A tryptophan near the start of a helix, just past a short loop, is the most distinctive residue of this site on the bacterial protein GrpE. Beyond it runs a largely helical surface of leucines and phenylalanines, edged with charged side chains. The starting design was a 64-residue minibinder with two helices joined by a loop.

Target sequence: MDQDELKNEENFSLEENPDEDGVETAGLTTKLKKLRAELKTCHRDKGEYLAGWQRAKADYFNLKKEIEGVRAEATLWAKEALLSDLFGLADSFELAFADSETWQTAPENWRVGVEYIYQQLQSFFRDQGLEEINPAPGQKFDPREHDSVATVPAASPDEDDLVDGTIKRGYKLKTKVLRPATVKVKHWVKN

Starting binder: MRRRRRRRERREIIEFLEELLRMLERWLEFVKKYPPEESAPIIEEMERLLRKLERKLEEFRRRR

Predicted complex (target, then binder):
């Protein structure tokens, strides 16, 4: 439309005041530049505050996740210690069962009940995620999961460092060995 | 908020201990019915564990 709808000066204005019109227009142009600069700064500030808020939110989430992980780990350690206290009980059952001649002299109803209690203990261990470490005779010795407390003579060099037998079972929770199996290991002596 | 999480964690351990104690008490009661000589180590270990776990349970209950 016309450039100055607000200044409708008919017959009189055509030749006048180009400097005053120029000054007023220059004043408006300066105000427009100022407002645009302020708007640009405002948009930048908004972006910086949003980015700062998003970083703070991410930091809070990461810290919260770390705290939850520490607490889950502490609860696991307490349960591991309590479960470890039960390993001696399991050992006592296994020792009693190992003397099979004497064990078989016990009254049958009682003996079966005690064996059932041991099965309940084993089931409880499995429910908690425990796995037994019970190497078979002839299995290779593994120092990550086995603790050698004695050696016995090997019949041949091929039997060197094989497990001869398990004295006490070990236990692991997932990949963490809570107690290694206590084993005897075969040892070959050269002539 | 921290108290709420500590209370939940403490309660979880207490419930675990209470379950263990109930199991051991029931098992010990049965084993004692006919204690041949070879059951003595089992009974002694169960009694040791009961005393230990009872002390731990008391400790967890008192810490709050």
């Amino acid at each position: 439309m016309d450039q100055d709808e607000l200044k409708n000066e008919e017959n009189f204005s055509l030749e006048e005041n180009p400097d005053e019109d120029g000054v007023e227009t220059a004043g408006l142009t300066t105000k427009l530049k100022k407002l645009r600069a302020e708007l640009k700064t405002c948009h930048r500030d908004k972006g910086e505050y949003l980015a700062g808020w998003q970083r703070a939110k991410a930091d809070y989430f990461n810290l919260k996740k770390e705290i939850e992980g520490v607490r889950a780990e502490a609860t696991l350690w307490a349960k591991e210690a309590l479960l470890s206290d039960l390993f001696g009980l399991a050992d006592s059952f296994e020792l009693a069962f190992a003397d099979s001649e004497t064990w078989q002299t016990a009254p049958e109803n009682w003996r079966v009940g005690v064996e059932y209690i041991y099965q309940q203990l084993q089931s409880f261990f499995r429910d908690q995620g425990l796995e037994e470490i019970n190497p078979a005779p002839g299995q290779k010795f593994d120092p990550r999961e086995h603790d050698s407390v004695a050696t016995v003579p090997a019949a041949s060099p091929d039997e060197d460092d094989l497990v001869d037998g398990t004295i006490k079972r070990g236990y692991k929770l997932k990949t963490k060995v809570l107690r290694p199996a206590t084993v005897k290991v075969k040892h070959w002596v050269k002539n | 908020m921290r108290r709420r999480r500590r209370r939940r964690e403490r309660r979880e351990i207490i419930e675990f201990l209470e379950e263990l104690l109930r199991m051991l008490e029931r098992w010990l009661e049965f084993v004692k019915k006919y204690p041949p000589e070879e059951s003595a180590p089992i009974i002694e270990e169960m009694e040791r564990l009961l005393r230990k776990l009872e002390r731990k349970l008391e400790e967890f209950r008192r810490r709050r």

Nothing was tested in the laboratory, so all structures and effects on binding here are model predictions. Below, residues numbered under 60 are the binder's and those above 60 are the target's.

The first candidate put W27S, F30Y and V31I into helix 1, and predicted binding was far weaker. In the starting design, the binder's Trp27 lay against the target's Ile117, Gln120 and Leu121 and hydrogen-bonded to Gln120. Phe30 touched Trp110, Gly113, Val114 and Ile117, while Val31 made a backbone hydrogen bond with Trp110. The candidate could not be placed reliably, so its contacts and the share of each substitution remained unknown.

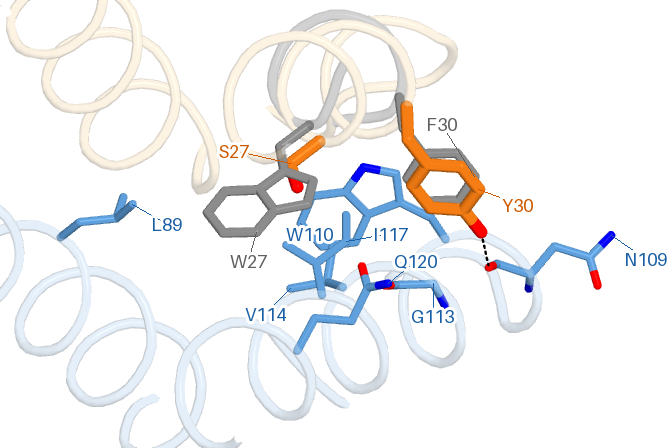
F30Y and W27S near the target's Trp110, Ile117 and Gln120, with old side chains gray, new ones orange and target residues blue. These views use one predicted model apiece and draw its polar contacts as dashes; the discussion ignores those that don't recur across predictions.

F16D, R26H and W27M together were predicted to be severely damaging. Again no dependable binding mode emerged. The binder's Phe16 had rested among the target's Lys79, Leu82, Leu83, Phe124 and Gln128, a mostly nonpolar setting likely to suit a charged aspartate poorly. Methionine offered neither the broad ring nor the hydrogen-bond donor of Trp27. Arg26 had made no lasting contact, leaving the other two substitutions as the likelier causes.

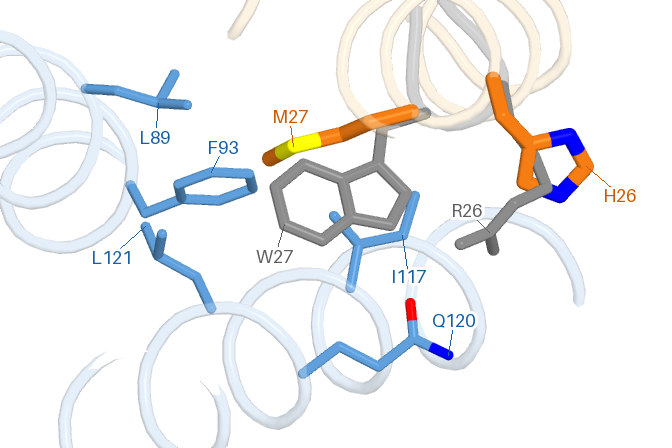
W27M and R26H, laid onto the earlier design's pose, with the target's Ile117, Gln120 and Leu121.

The pair W27S and F30Y was predicted to destabilize the complex greatly. Ser27 reached only the target's Ile117, giving up Gln120 and Leu121. Tyr30 hydrogen-bonded to the backbone of Asn109 but left Trp110 and Val114. Farther along helix 1, Phe16 lost Lys79 and Met23 lost Phe124, suggesting that the helix sat less snugly. V31I was evidently not needed for a large loss.

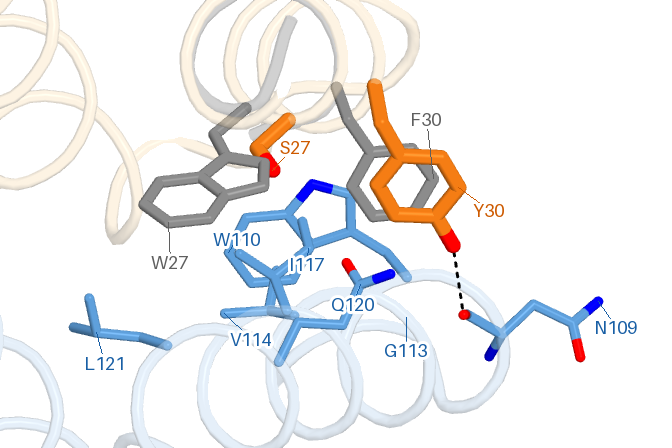
F30Y and W27S with the target's Asn109, Trp110, Ile117, Gln120 and Leu121.

With W27N and the loop substitution P36L, the next candidate was inferior by the score. Asn27 kept only the target's Ile117, and the binder's Met23 again came away from Phe124. Leu36 added Trp103 to the Trp110 contact that proline had made, and Glu38 gained a hydrogen bond to Thr102. These gains apparently could not make up for a small polar residue in place of the large ring.

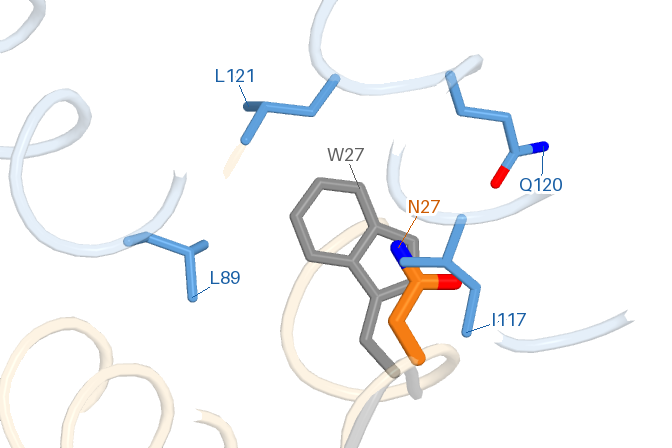
W27N with the target's Leu89, Ile117, Gln120 and Leu121.

R2I with W27A made predicted binding much weaker. Neither arginine nor isoleucine at position 2 engaged the target consistently, which pointed to Ala27. Its methyl group touched Ile117 alone. The binder's Phe30, Tyr34 and Met46 also lost the target's Val114, Trp110 and Phe93, respectively, as though the tryptophan had helped seat both helices.

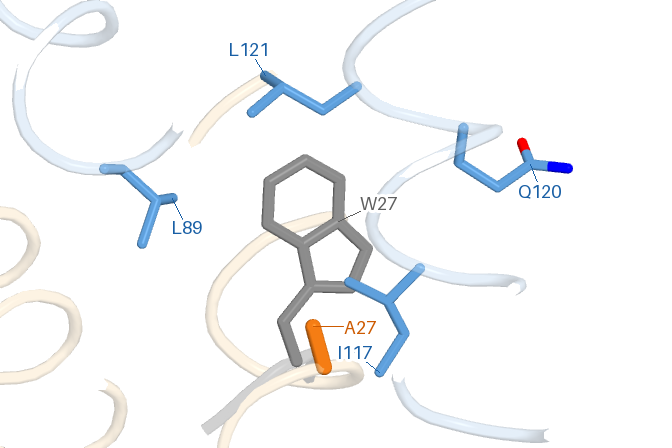
W27A with the target's Leu89, Ile117, Gln120 and Leu121.

P36A in the loop and E38A early in helix 2 were predicted to be advantageous. Ala36 gave up proline's contact with the target's Trp110, while Ala38 stayed against Thr102 and Trp103. Helix 2 made new contacts, with Glu37 reaching Thr102, Ile42 reaching Ala96 and Glu45 reaching Ser92. A smaller, uncharged residue at 38 or a freer loop may have let that helix settle closer, but the two effects were not separated. This candidate became the working design, and both alanines were carried forward.

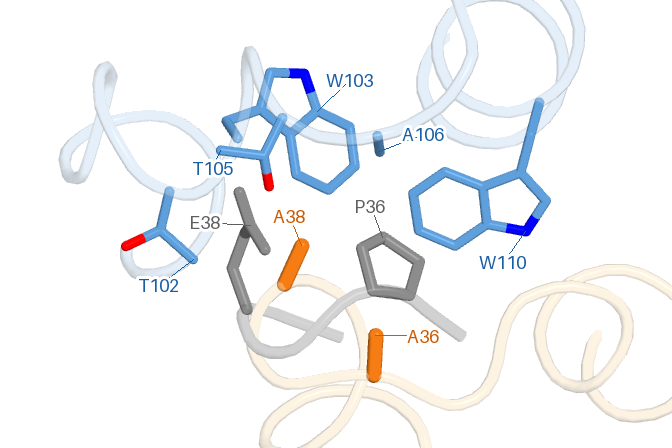
E38A and P36A with the target's Thr102, Trp103 and Trp110.

W27S, F30Y and V31I were then tried on this background, where predicted binding was weaker than for the working design. Tyr30 kept phenylalanine's packing and hydrogen-bonded to the backbone of the target's Asn109 and Trp110. Ile31 retained its backbone hydrogen bond and added Phe93 and Ile117. Ser27, however, was reduced to Ile117, and Glu45 lost Ser92. Extra contacts nearby did not appear to replace those of Trp27.

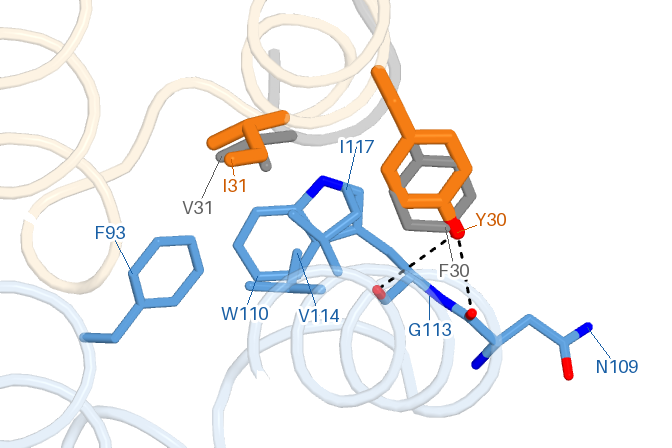
F30Y and V31I with the target's Phe93, Asn109, Trp110 and Ile117.

A candidate carrying M1S, R6M and W27A was predicted to destabilize the complex. Ser1 dropped methionine's contact with the target's Lys64. Met6 lay against Arg71, removing a close approach of two positive charges, which would ordinarily help. Ala27 once more lacked Gln120 and Leu121, the probable main cost. On helix 2, Glu45 left Ser92 and Lys56 lost its salt bridge to Asp85.

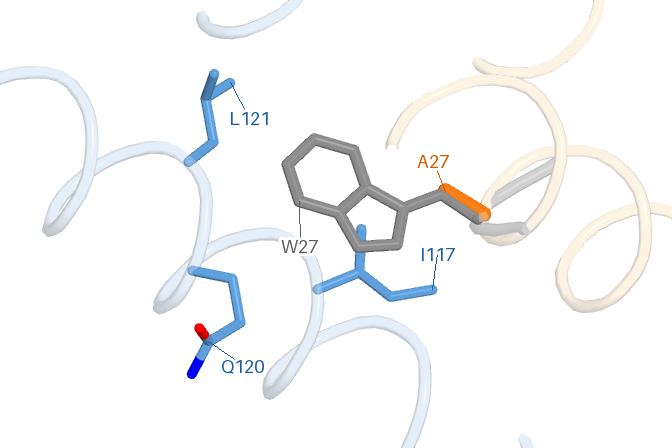
W27A with the target's Ile117, Gln120 and Leu121.

R2I and W27S proved inferior by the score. Position 2 again had no regular partner, and Ser27 held only the target's Ile117. Along helix 2, Glu37 lost Thr102, Glu45 lost Ser92 and Leu49 lost Leu86. Serine is too short to span the surface that tryptophan covered, and the disturbance seemed to spread to the other helix.

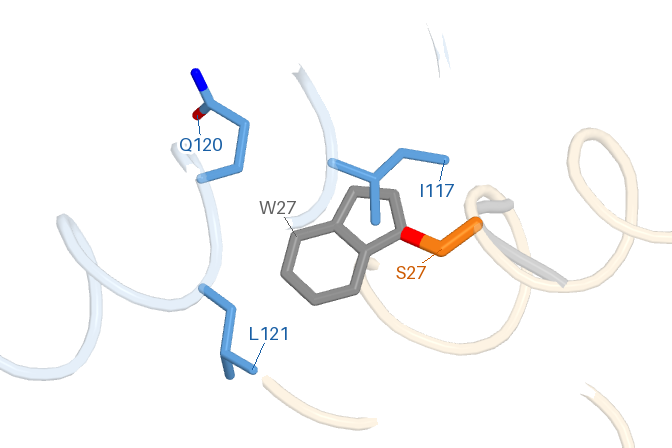
W27S with the target's Ile117, Gln120 and Leu121.

The combination of R6K and F30N was predicted to be damaging. Lys6 kept a positive charge and lay against the target's Arg71. Asn30 only grazed Ile117, whereas phenylalanine had covered Trp110, Gly113, Val114 and Ile117. Glycine leaves room on a helix for a flat ring, and a short amide probably left that space unfilled. The binder's Tyr34 also lost Ala106 and Pro107, although it gained a backbone hydrogen bond with Trp110 and Glu12 formed a salt bridge with Lys79.

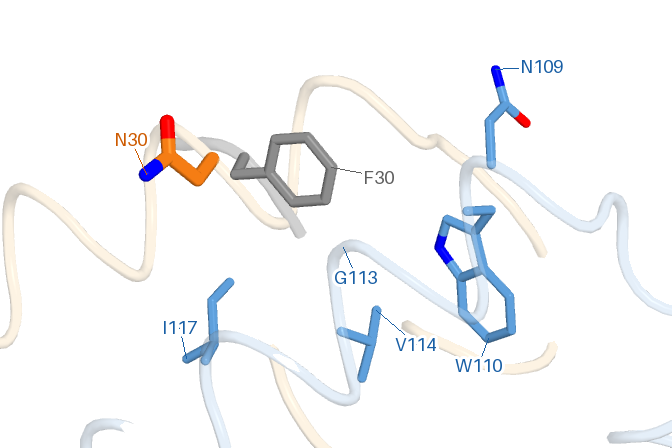
F30N with the target's Trp110, Gly113, Val114 and Ile117.

M1S and S39A left predicted binding essentially unchanged. Ala39, on helix 2, met the target's Trp110 as serine had, so the hydroxyl seemed dispensable. Ser1 lost Lys64, Glu37 lost Thr102 and Glu45 lost Ser92, all without evident cost. Neither substitution was kept.

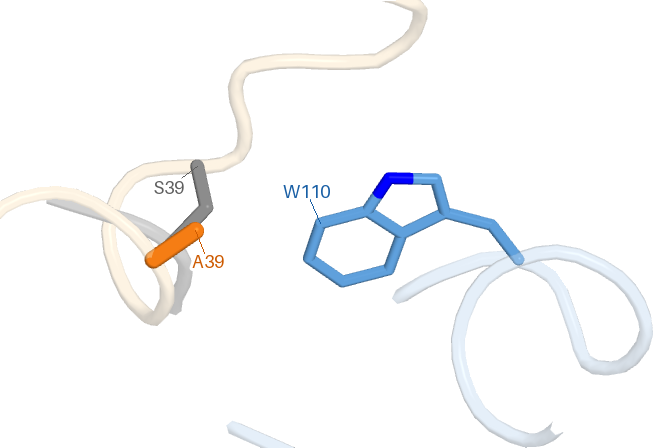
S39A with the target's Trp110.

R6M and E9M, early in helix 1, were predicted to be tolerated. Met6 ended the like-charge approach to the target's Arg71 but found no stable partner. Glu9 had only brushed Ala72 and Thr75, whereas Met9 lay against Arg71, Ala74 and Thr75, and Glu12 formed a salt bridge with Arg71. The contacts did not explain why these apparent gains brought no benefit, and the working design stayed as it was.

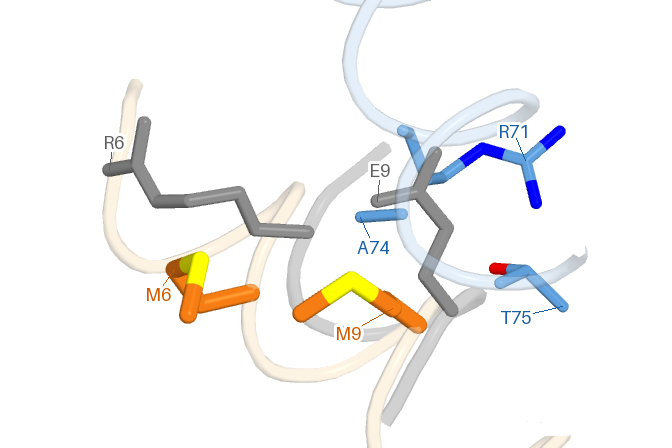
E9M and R6M with the target's Arg71, Ala74 and Thr75, the old binder laid onto the new pose.

F30Y, I43V and E45D gave a candidate level with the working design by the score. Tyr30 preserved the ring's packing and hydrogen-bonded to the backbone of the target's Asn109 and Trp110. Position 43 stayed clear of the target. The shorter Asp45 left Gly88, kept Leu89 and hydrogen-bonded to Ser92. Ala36 gained Trp110, but Glu37 and Ala38 lost Thr102, and Ile42 lost Ala96. Gains and losses may have cancelled, and the set was not adopted.

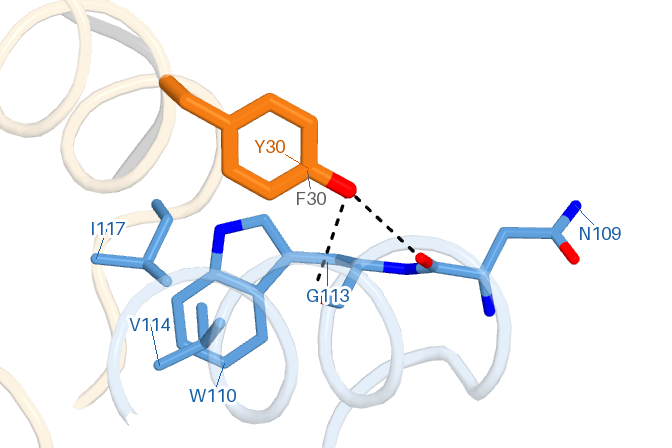
F30Y with the target's Asn109, Trp110, Gly113, Val114 and Ile117.

R6M, L17I and E45D were predicted neither to stabilize nor to destabilize the complex appreciably, and were not retained. Met6 touched the target's Glu68 and Arg71, and Ile17 took over leucine's contact with Leu82, a conservative nonpolar exchange. Asp45 again hydrogen-bonded to Ser92. Ile42 lost Ala96, Leu49 lost Leu86 and Lys56 lost its salt bridge to Asp85, perhaps offsetting any benefit of the new bond.

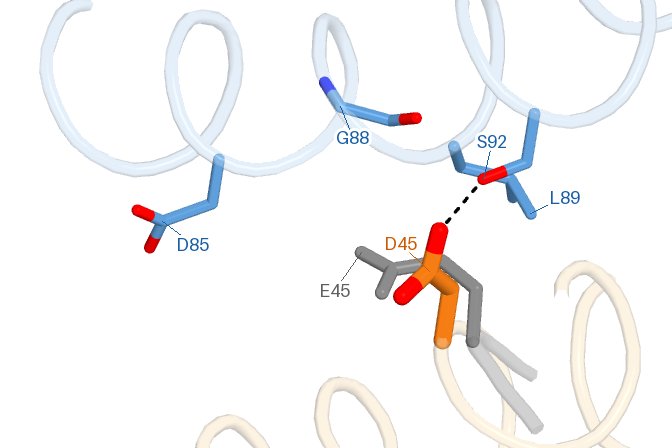
E45D with the target's Asp85, Gly88, Leu89 and Ser92.

Under R2Q, L20Q and L53F, predicted binding held about steady. Gln2 just skimmed the target's Lys64 and Arg71. Gln20, though polar, kept leucine's contact with Phe124. On helix 2, Phe53 lay against Leu82 and Asp85, which leucine had scarcely reached, and met Leu86 as Leu49 lost it. The larger ring may have mostly redistributed the packing. The working design was unchanged.

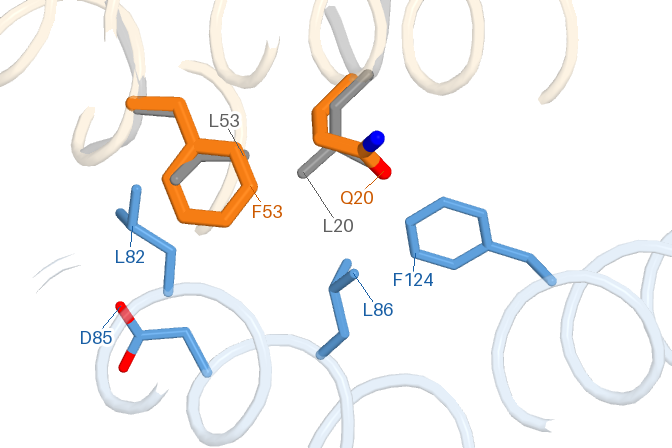
L53F and L20Q with the target's Leu82, Asp85, Leu86 and Phe124.

E9A, L20I and F30Y together made predicted binding stronger. Ala9, like the glutamate before it, made only glancing contact with the target's Thr75. Ile20 kept Phe124 and added Leu86, which Leu49 gave up. Tyr30 retained all of phenylalanine's packing and hydrogen-bonded to the backbone of Asn109. Trp27 now reached Leu89, and Glu12 made a salt bridge with Lys79. Closer seating of helix 1 was a plausible explanation, but no single substitution could be credited, especially as F30Y had earlier appeared in a neutral set. All three were kept.

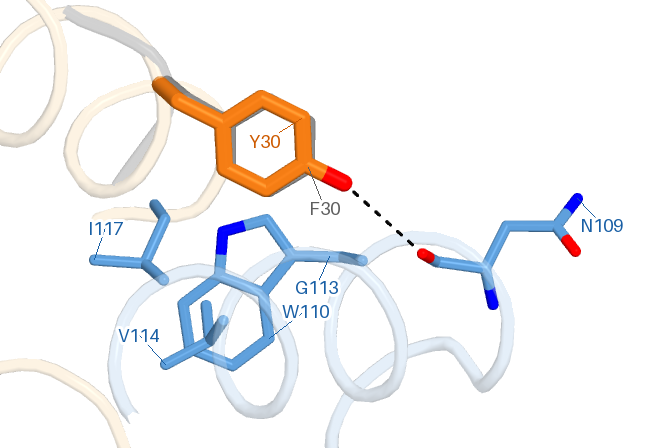
F30Y with the target's Asn109, Trp110, Gly113, Val114 and Ile117.

That candidate was the best design overall. It carried E9A, L20I, F30Y, P36A and E38A, was superior to the start by the score, and had a confidently modelled interface.

Final binder: MRRRRRRRARREIIEFLEEILRMLERWLEYVKKYPAEASAPIIEEMERLLRKLERKLEEFRRRR

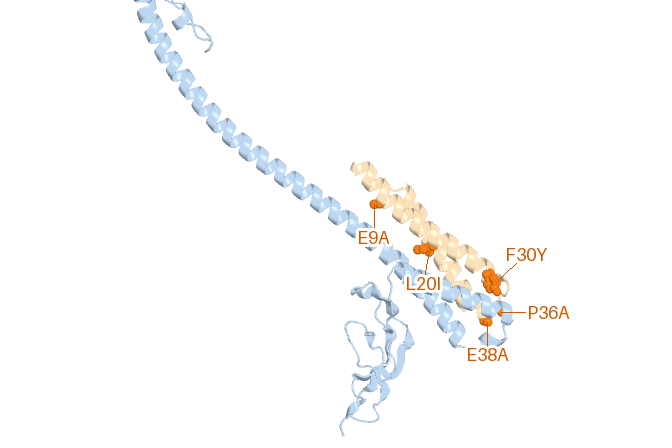
The whole final complex, with the target pale blue, the binder pale orange and side chains that differ from the start as orange spheres.

On this target, the predictions favored aromatic anchors on helix 1. The clearest was the binder's Trp27, spanning the target's Leu89, Ile117, Gln120 and Leu121 and hydrogen-bonding to Gln120. Every candidate with serine, alanine, asparagine or methionine there fared worse, although each carried other substitutions too. Position 30 appeared to need a ring over Trp110, Gly113, Val114 and Ile117, with phenylalanine or tyrosine preferred to a small amide. Phe16 also looked worth preserving near Leu83 and Phe124, though its only replacement, aspartate, came with the loss of Trp27.

Around those anchors, the favored design had isoleucine at 20 against Leu86 and Phe124, alanines at 36 and 38 near the turn, and nonpolar Ile42, Met46 and Leu49 along the target's Leu89 and Phe93. Salt bridges lined the edge, from Arg5 to Glu68, Glu12 to Lys79, and Lys52 and Lys56 to Asp85. Extra contacts or charge relief near the binder's N-terminus brought no clear predicted gain. Above all, the predictions argued against shrinking the rings at 27 and 30, even when new contacts formed elsewhere.